# Mutating a nanobody against a single-stranded DNA-binding protein

The target is the single-stranded DNA-binding protein from Bacillota.

Target sequence: MENNHVELKGTLTRNIEVSKSQKGNSFTKFTLKCLRDDQGTRFDYVGCIAFSEIAEELEKVGTSNTKFKIIGNLQTSSYKKDDQKIYSMNVVVESFELSNE

Starting nanobody, numbered sequentially along the chain: EVQLVESGGGLVKPGGSLRLSCAASGRAFSNLFMAWFRQAPGKEREFVSAISLIDRTYYADSVKGRFTISRDNAKNSLYLQMNSLRAEDTAVYYCAAKRRFNSNVDPSLFDYWGQGTLVTVSS

Every structure here is computed, and every effect comes from comparing predicted complexes rather than from measurement.

## 1. S52→R/S108→G

With S52→R in CDR2 and S108→G in CDR3, computed binding goes up. Binder S52 has a hydrogen bond to target E57; arginine replaces it with a salt bridge and lies against both E53 and E57. Position 108 has no lasting contact either way. A positive charge beside this acidic helix is the likelier explanation, although the mutations are not tested separately. Both carry forward, and this variant becomes the reference.

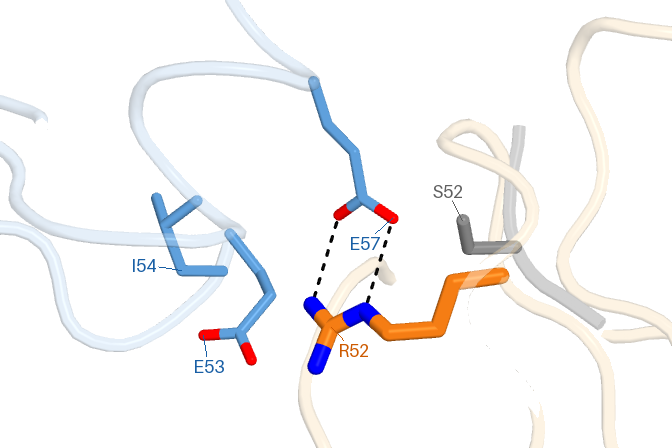
S52→R beside target E53, I54 and E57, with the old side chain gray, the new one orange and target residues blue. In every panel, a dashed line is a polar contact in that particular model; some don't hold up in repeat predictions, and the text doesn't count them.

## 2. L53→W

L53→W in CDR2 is predicted to be very harmful. Binder L53 rests against target E57 and K60, and its backbone hydrogen-bonds to E57. With tryptophan, the nanobody cannot be placed reliably, perhaps because the large ring does not fit where the loop runs so close to the helix. The reference keeps leucine.

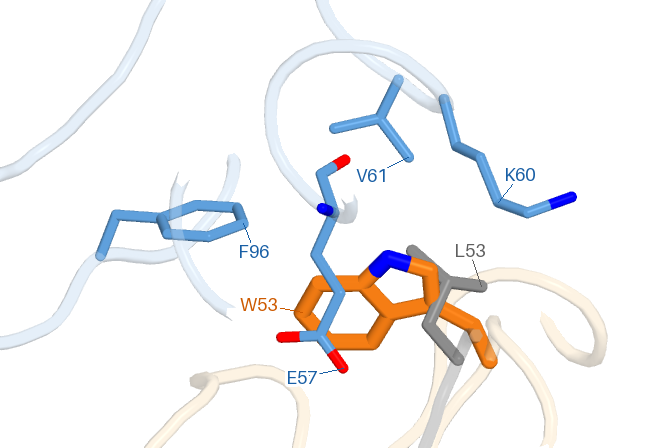
L53→W laid onto the earlier design's pose, with target E57, K60, V61 and F96.

## 3. R56→L

R56→L in CDR2 leaves computed binding about level. Arginine touches target E53 and forms a salt bridge with it, while leucine keeps the contact without the charge. The bridge therefore seems dispensable, as ion pairs can be when water competes for both partners. The mutation is not adopted.

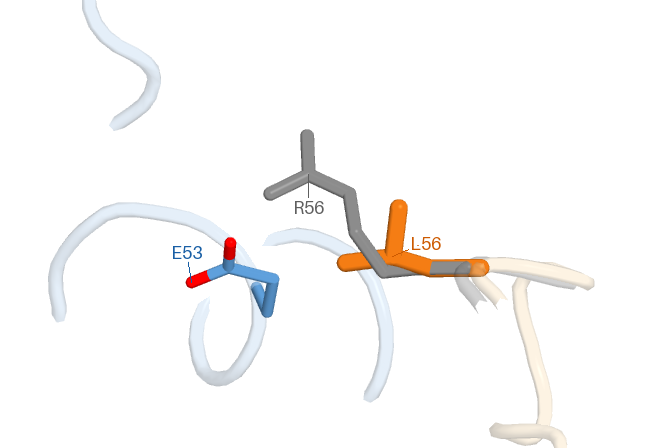
R56→L next to target E53.

## 4. I54→V/F101→S

Under I54→V/F101→S, computed binding goes down sharply. In the reference, I54 of CDR2 lies across target E53, E56, E57 and K60. In CDR3, F101 sits against target F96, and their backbones share a hydrogen bond. The variant has no trustworthy pose to inspect, but both mutations remove hydrophobic surface, which may loosen the two loops together. Neither is kept.

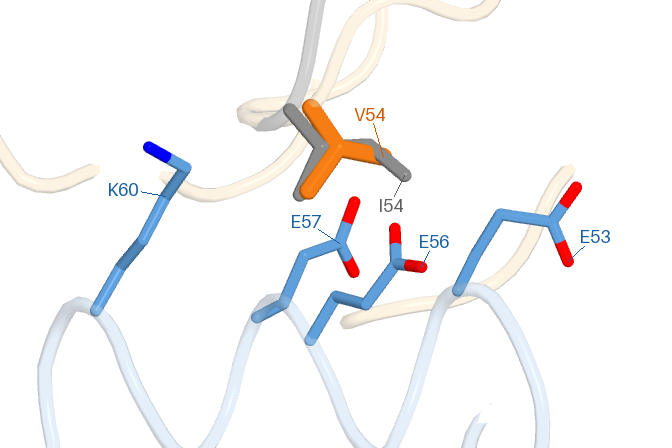
I54→V among target E53, E56, E57 and K60.

## 5. R27→Y/R99→Q

The pair R27→Y/R99→Q is predicted to be strongly harmful. At this stage R27 in CDR1 has no consistent target partner, whereas R99 in CDR3 forms a salt bridge with target E97. Neutral glutamine cannot supply that ion pair, which is a plausible cause. However, the variant's placement is uncertain, and the tyrosine could also be responsible. The reference stands.

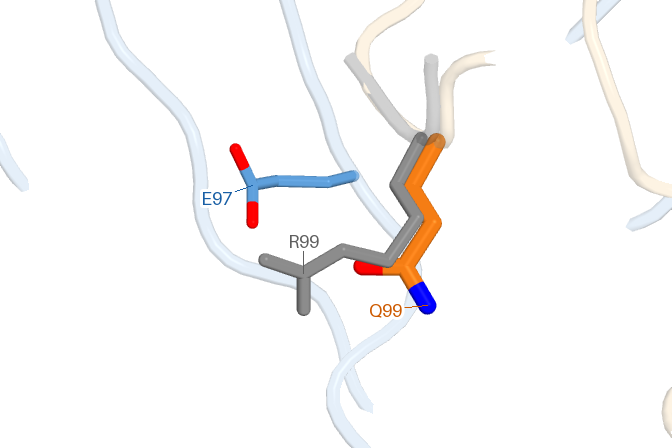
R99→Q beside target E97.

## 6. I54→T/F101→Y

I54→T/F101→Y is predicted to be harmless, with no clear gain. Binder T54 trades isoleucine's broad contact along the helix for a hydrogen bond to target E53 and contact with E56. Binder Y101 keeps the packing and backbone hydrogen bond with target F96 and also reaches E57. Retaining a beta-branched residue and an aromatic ring may explain the tolerance. The reference is unchanged.

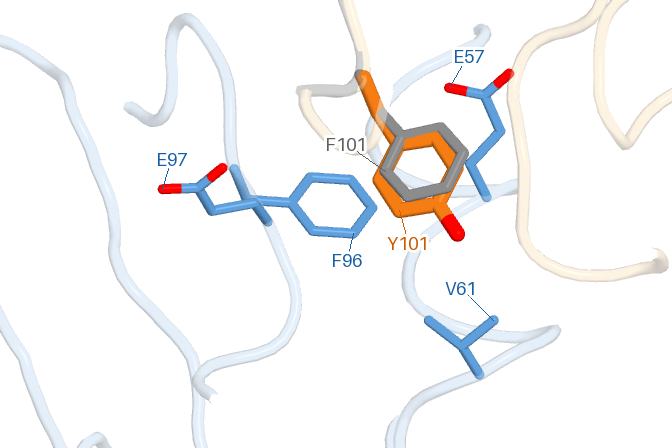
F101→Y with target E57, V61, F96 and E97.

## 7. R52→S/R100→Y

Computed binding goes down with R52→S/R100→Y. Binder position 52 reverts from a salt bridge to a hydrogen bond with target E57. In CDR3, replacing R100 removes a salt bridge to target E97 and a hydrogen bond to S95, although tyrosine hydrogen-bonds to K69 and lies against K69, I71, F96 and E97. Losing positive charge against an acidic surface probably matters, but each mutation's share is unknown. Both arginines stay in the reference.

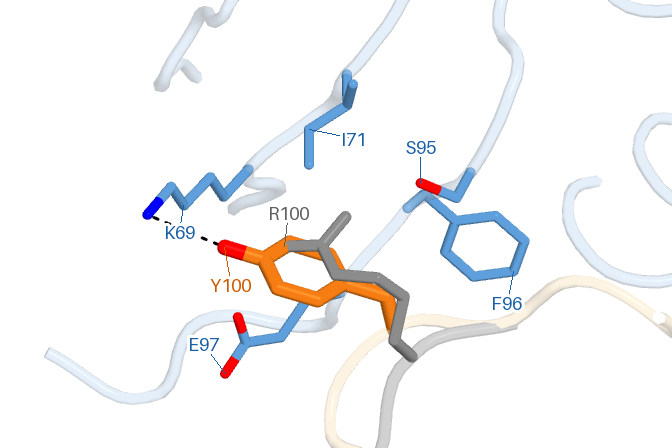
R100→Y with target K69, I71, S95, F96 and E97.

## 8. R100→I

On its own, R100→I makes little difference to computed binding. Binder R100 touches target I71, S95 and E97, with a hydrogen bond to S95 and a salt bridge to E97; isoleucine merely touches E97. Arginine also sits near the positive target K69, so relief from that repulsion may offset the lost bonds. The reference retains R100.

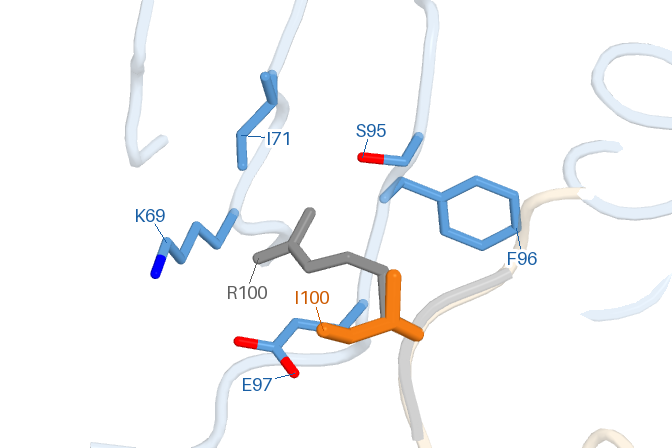
R100→I facing target K69, I71, S95, F96 and E97.

## 9. F101→S

F101→S alone is predicted to be harmful. Serine preserves the contact and backbone hydrogen bond with target F96 and even adds a hydrogen bond to E57. Elsewhere, binder L53 and I54 stop packing against target K60, though the L53 backbone gains a hydrogen bond to it, and binder R100 loses its packing against target E97. The new polar bonds apparently cannot replace the ring's surface. Serine is not carried forward.

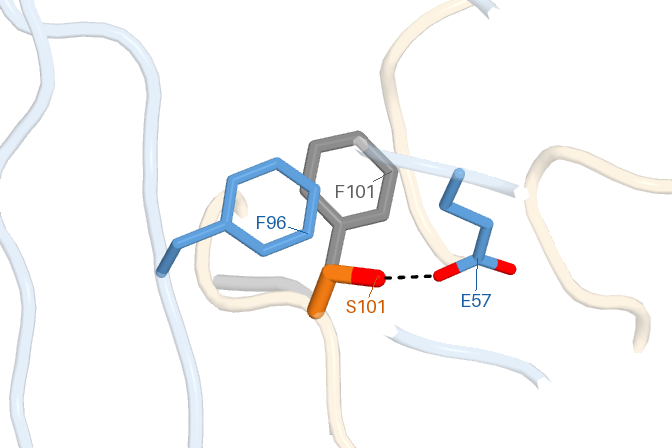
F101→S beside target E57 and F96.

## 10. R52→I/I54→K

With R52→I/I54→K, computed binding falls steeply, and no dependable complex emerges. Isoleucine cannot make the salt bridge from binder R52 to target E57. Lysine puts a long, charged chain where binder I54 meets target E53, E56, E57 and K60. The mutations cannot be separated, but the result suggests that positive charge cannot simply be moved along CDR2. The reference holds.

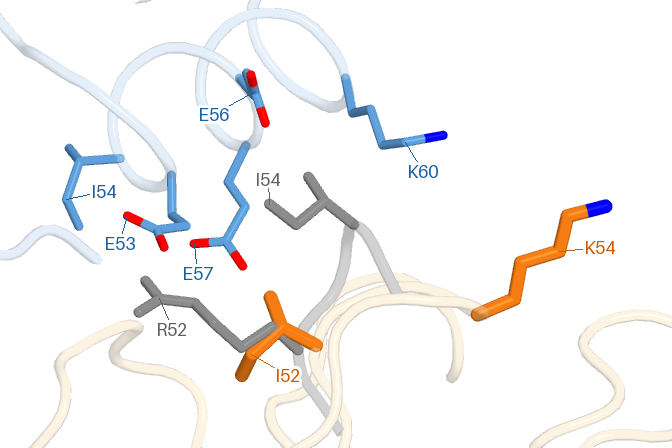
R52→I/I54→K laid onto the earlier design's pose, with target E53, I54, E56, E57 and K60.

## 11. L53→V

L53→V is predicted to be helpful. Valine keeps leucine's backbone hydrogen bond to target E57 and its contacts with E57 and K60. The changes lie elsewhere: binder R100 now meets target F96 and binder F101 meets target V61, while binder I54 loses touch with target K60. A shorter side chain may let CDR3 settle closer, which would also fit the poor result with tryptophan. This variant becomes the reference.

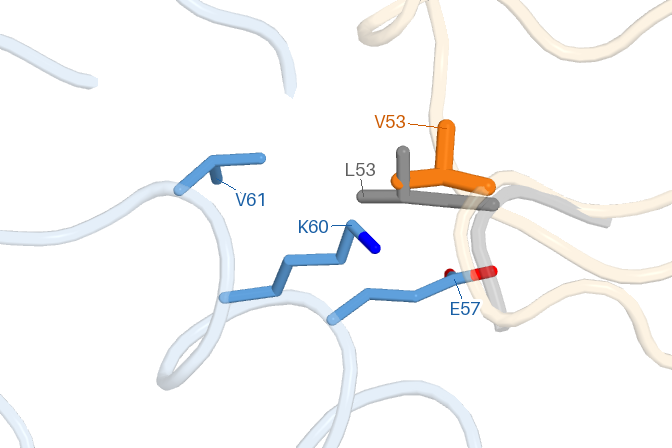
L53→V against target E57, K60 and V61.

## 12. V53→F/F101→S

Combining V53→F with F101→S sends computed binding far down and leaves the pose unresolved. Phenylalanine adds bulk where binder V53 fits against target E57 and K60, while serine removes the ring that touches target E57, V61 and F96. F101→S is already unfavorable alone in variant 9, and crowding at position 53 may add to the loss. Both are discarded.

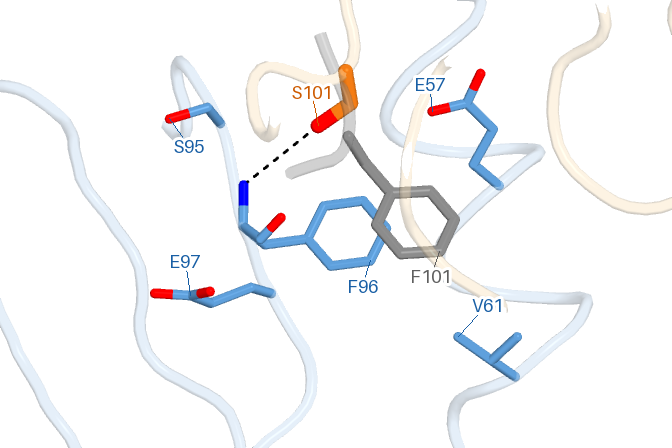
F101→S with target E57, V61, S95, F96 and E97.

## 13. R100→I/F101→E

The prediction for R100→I/F101→E is severe harm, with no reliable binding arrangement. Binder R100 bonds to target S95 and E97, but its replacement by isoleucine is tolerated in variant 8, so suspicion falls on position 101. Glutamate there would put a negative charge beside target E57 and against the hydrophobic V61 and F96. The reference stays as it is.

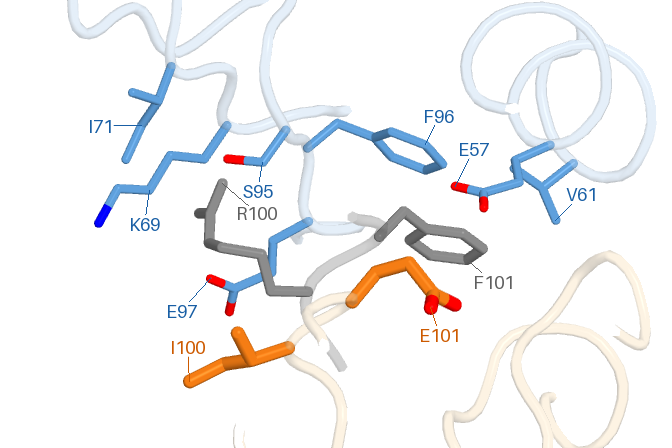
R100→I/F101→E with target E57, V61, K69, I71, S95, F96 and E97.

## 14. A28→T

Computed binding is essentially unchanged by A28→T in CDR1. Neither side chain makes a persistent contact with the target, which probably explains the tolerance. The backbone hydrogen bond from binder V53 to target E57 disappears without an evident cost. Alanine remains in the reference.

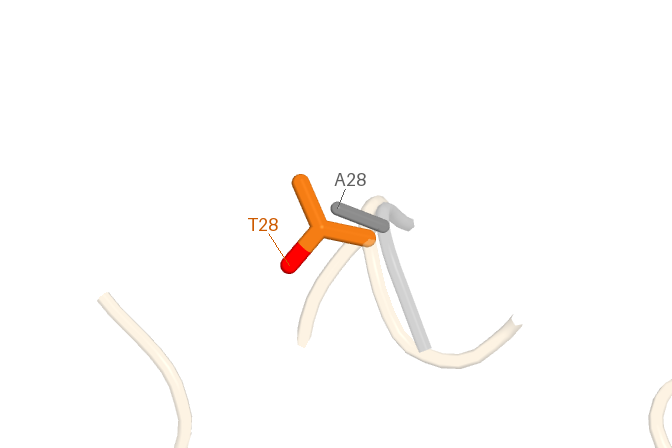
A28→T, with no target residue close enough to be drawn.

## 15. I54→K/R100→L

I54→K/R100→L is predicted to be very harmful, and the nanobody finds no convincing placement. Binder I54 contacts target E53, E56 and E57, while R100 makes bonds to target S95 and E97 that a leucine side chain cannot. Since the similar R100→I is tolerated and I54→K also appears in variant 10, lysine is the likelier cause. Shape may matter more than charge at position 54. Neither mutation is retained.

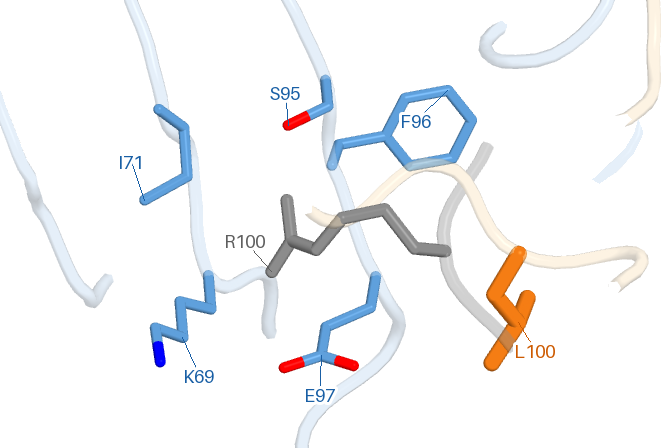
R100→L near target K69, I71, S95, F96 and E97.

## 16. R56→T/L109→K

R56→T/L109→K makes computed binding go up. In the reference, binder R56 forms salt bridges with target E53 and E56, whereas threonine only grazes E53. Position 109 in CDR3 has no stable target contact before or after, and the binder V53 backbone gains a hydrogen bond to target K60. These contacts do not clearly explain the gain, and neither mutation can take sole credit. Both enter the new reference.

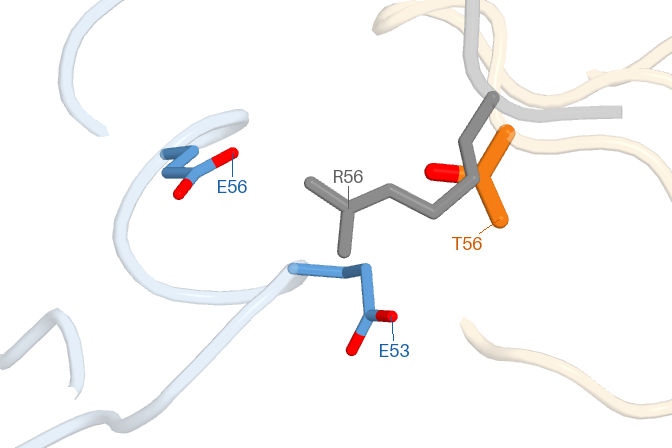
R56→T beside target E53 and E56.

## 17. R27→H/I54→Y

After R27→H/I54→Y, computed binding drops a long way, and the pose is too uncertain to read. In the current reference, binder R27 forms a salt bridge with target E101, which a mostly neutral histidine would be unlikely to maintain. Tyrosine may also crowd the place where binder I54 meets target E53, E56 and E57. Either could account for the loss, and neither is kept.

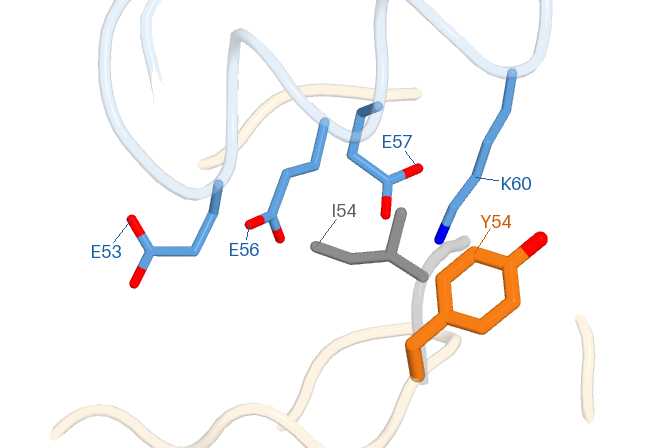
I54→Y among target E53, E56, E57 and K60.

## 18. R100→Y/F101→S

R100→Y/F101→S is predicted to do great harm and yields no credible complex. It removes both the binder arginine that bonds to target S95 and E97 and the phenylalanine that rests against target E57, V61 and F96. The drop is larger than for F101→S alone on an earlier reference, suggesting that changing these neighbors together compounds the damage. The reference is retained.

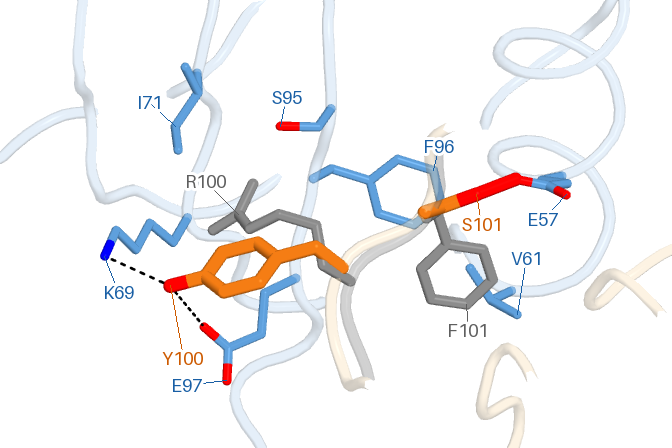
R100→Y/F101→S with target E57, V61, K69, I71, S95, F96 and E97.

## What this target wants from a binder

The best design is variant 16, which carries S52→R/L53→V/R56→T/S108→G/L109→K. Its computed binding is far above that of the starting nanobody, and its interface is predicted with moderate confidence.

Final sequence: EVQLVESGGGLVKPGGSLRLSCAASGRAFSNLFMAWFRQAPGKEREFVSAIRVIDTTYYADSVKGRFTISRDNAKNSLYLQMNSLRAEDTAVYYCAAKRRFNSNVDPGKFDYWGQGTLVTVSS

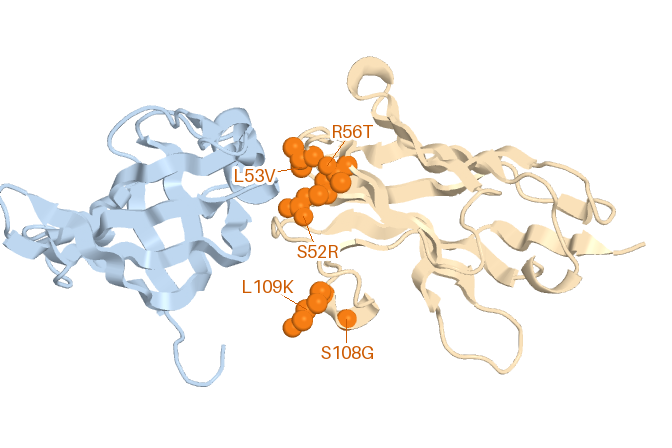
The whole final complex, with the target pale blue, the binder pale orange and side chains that differ from the start as orange spheres.

The predictions favor a binder whose CDR2 fits closely against the acidic target helix bearing E53, E56 and E57. They favor arginine at binder position 52 to pair with target E57, a compact valine at 53, and isoleucine at 54, where threonine is tolerated alongside F101→Y.

In CDR3, they favor an aromatic ring at position 101, lying against target E57, V61 and F96 while the backbone hydrogen-bonds to F96. Binder R99 and R27 pair with target E97 and E101 respectively and appear worth keeping, although they are only mutated together. Other salt bridges seem optional: binder position 100 accepts isoleucine, and position 56 does not need a charge.

The predictions argue against aromatic bulk at binder position 53 and serine at 101. On the evidence of paired mutations only, they also disfavor glutamate at 101, lysine or tyrosine at 54, and tyrosine at 100. Even on this acidic surface, positive charge appears useful only where the side chain also fits.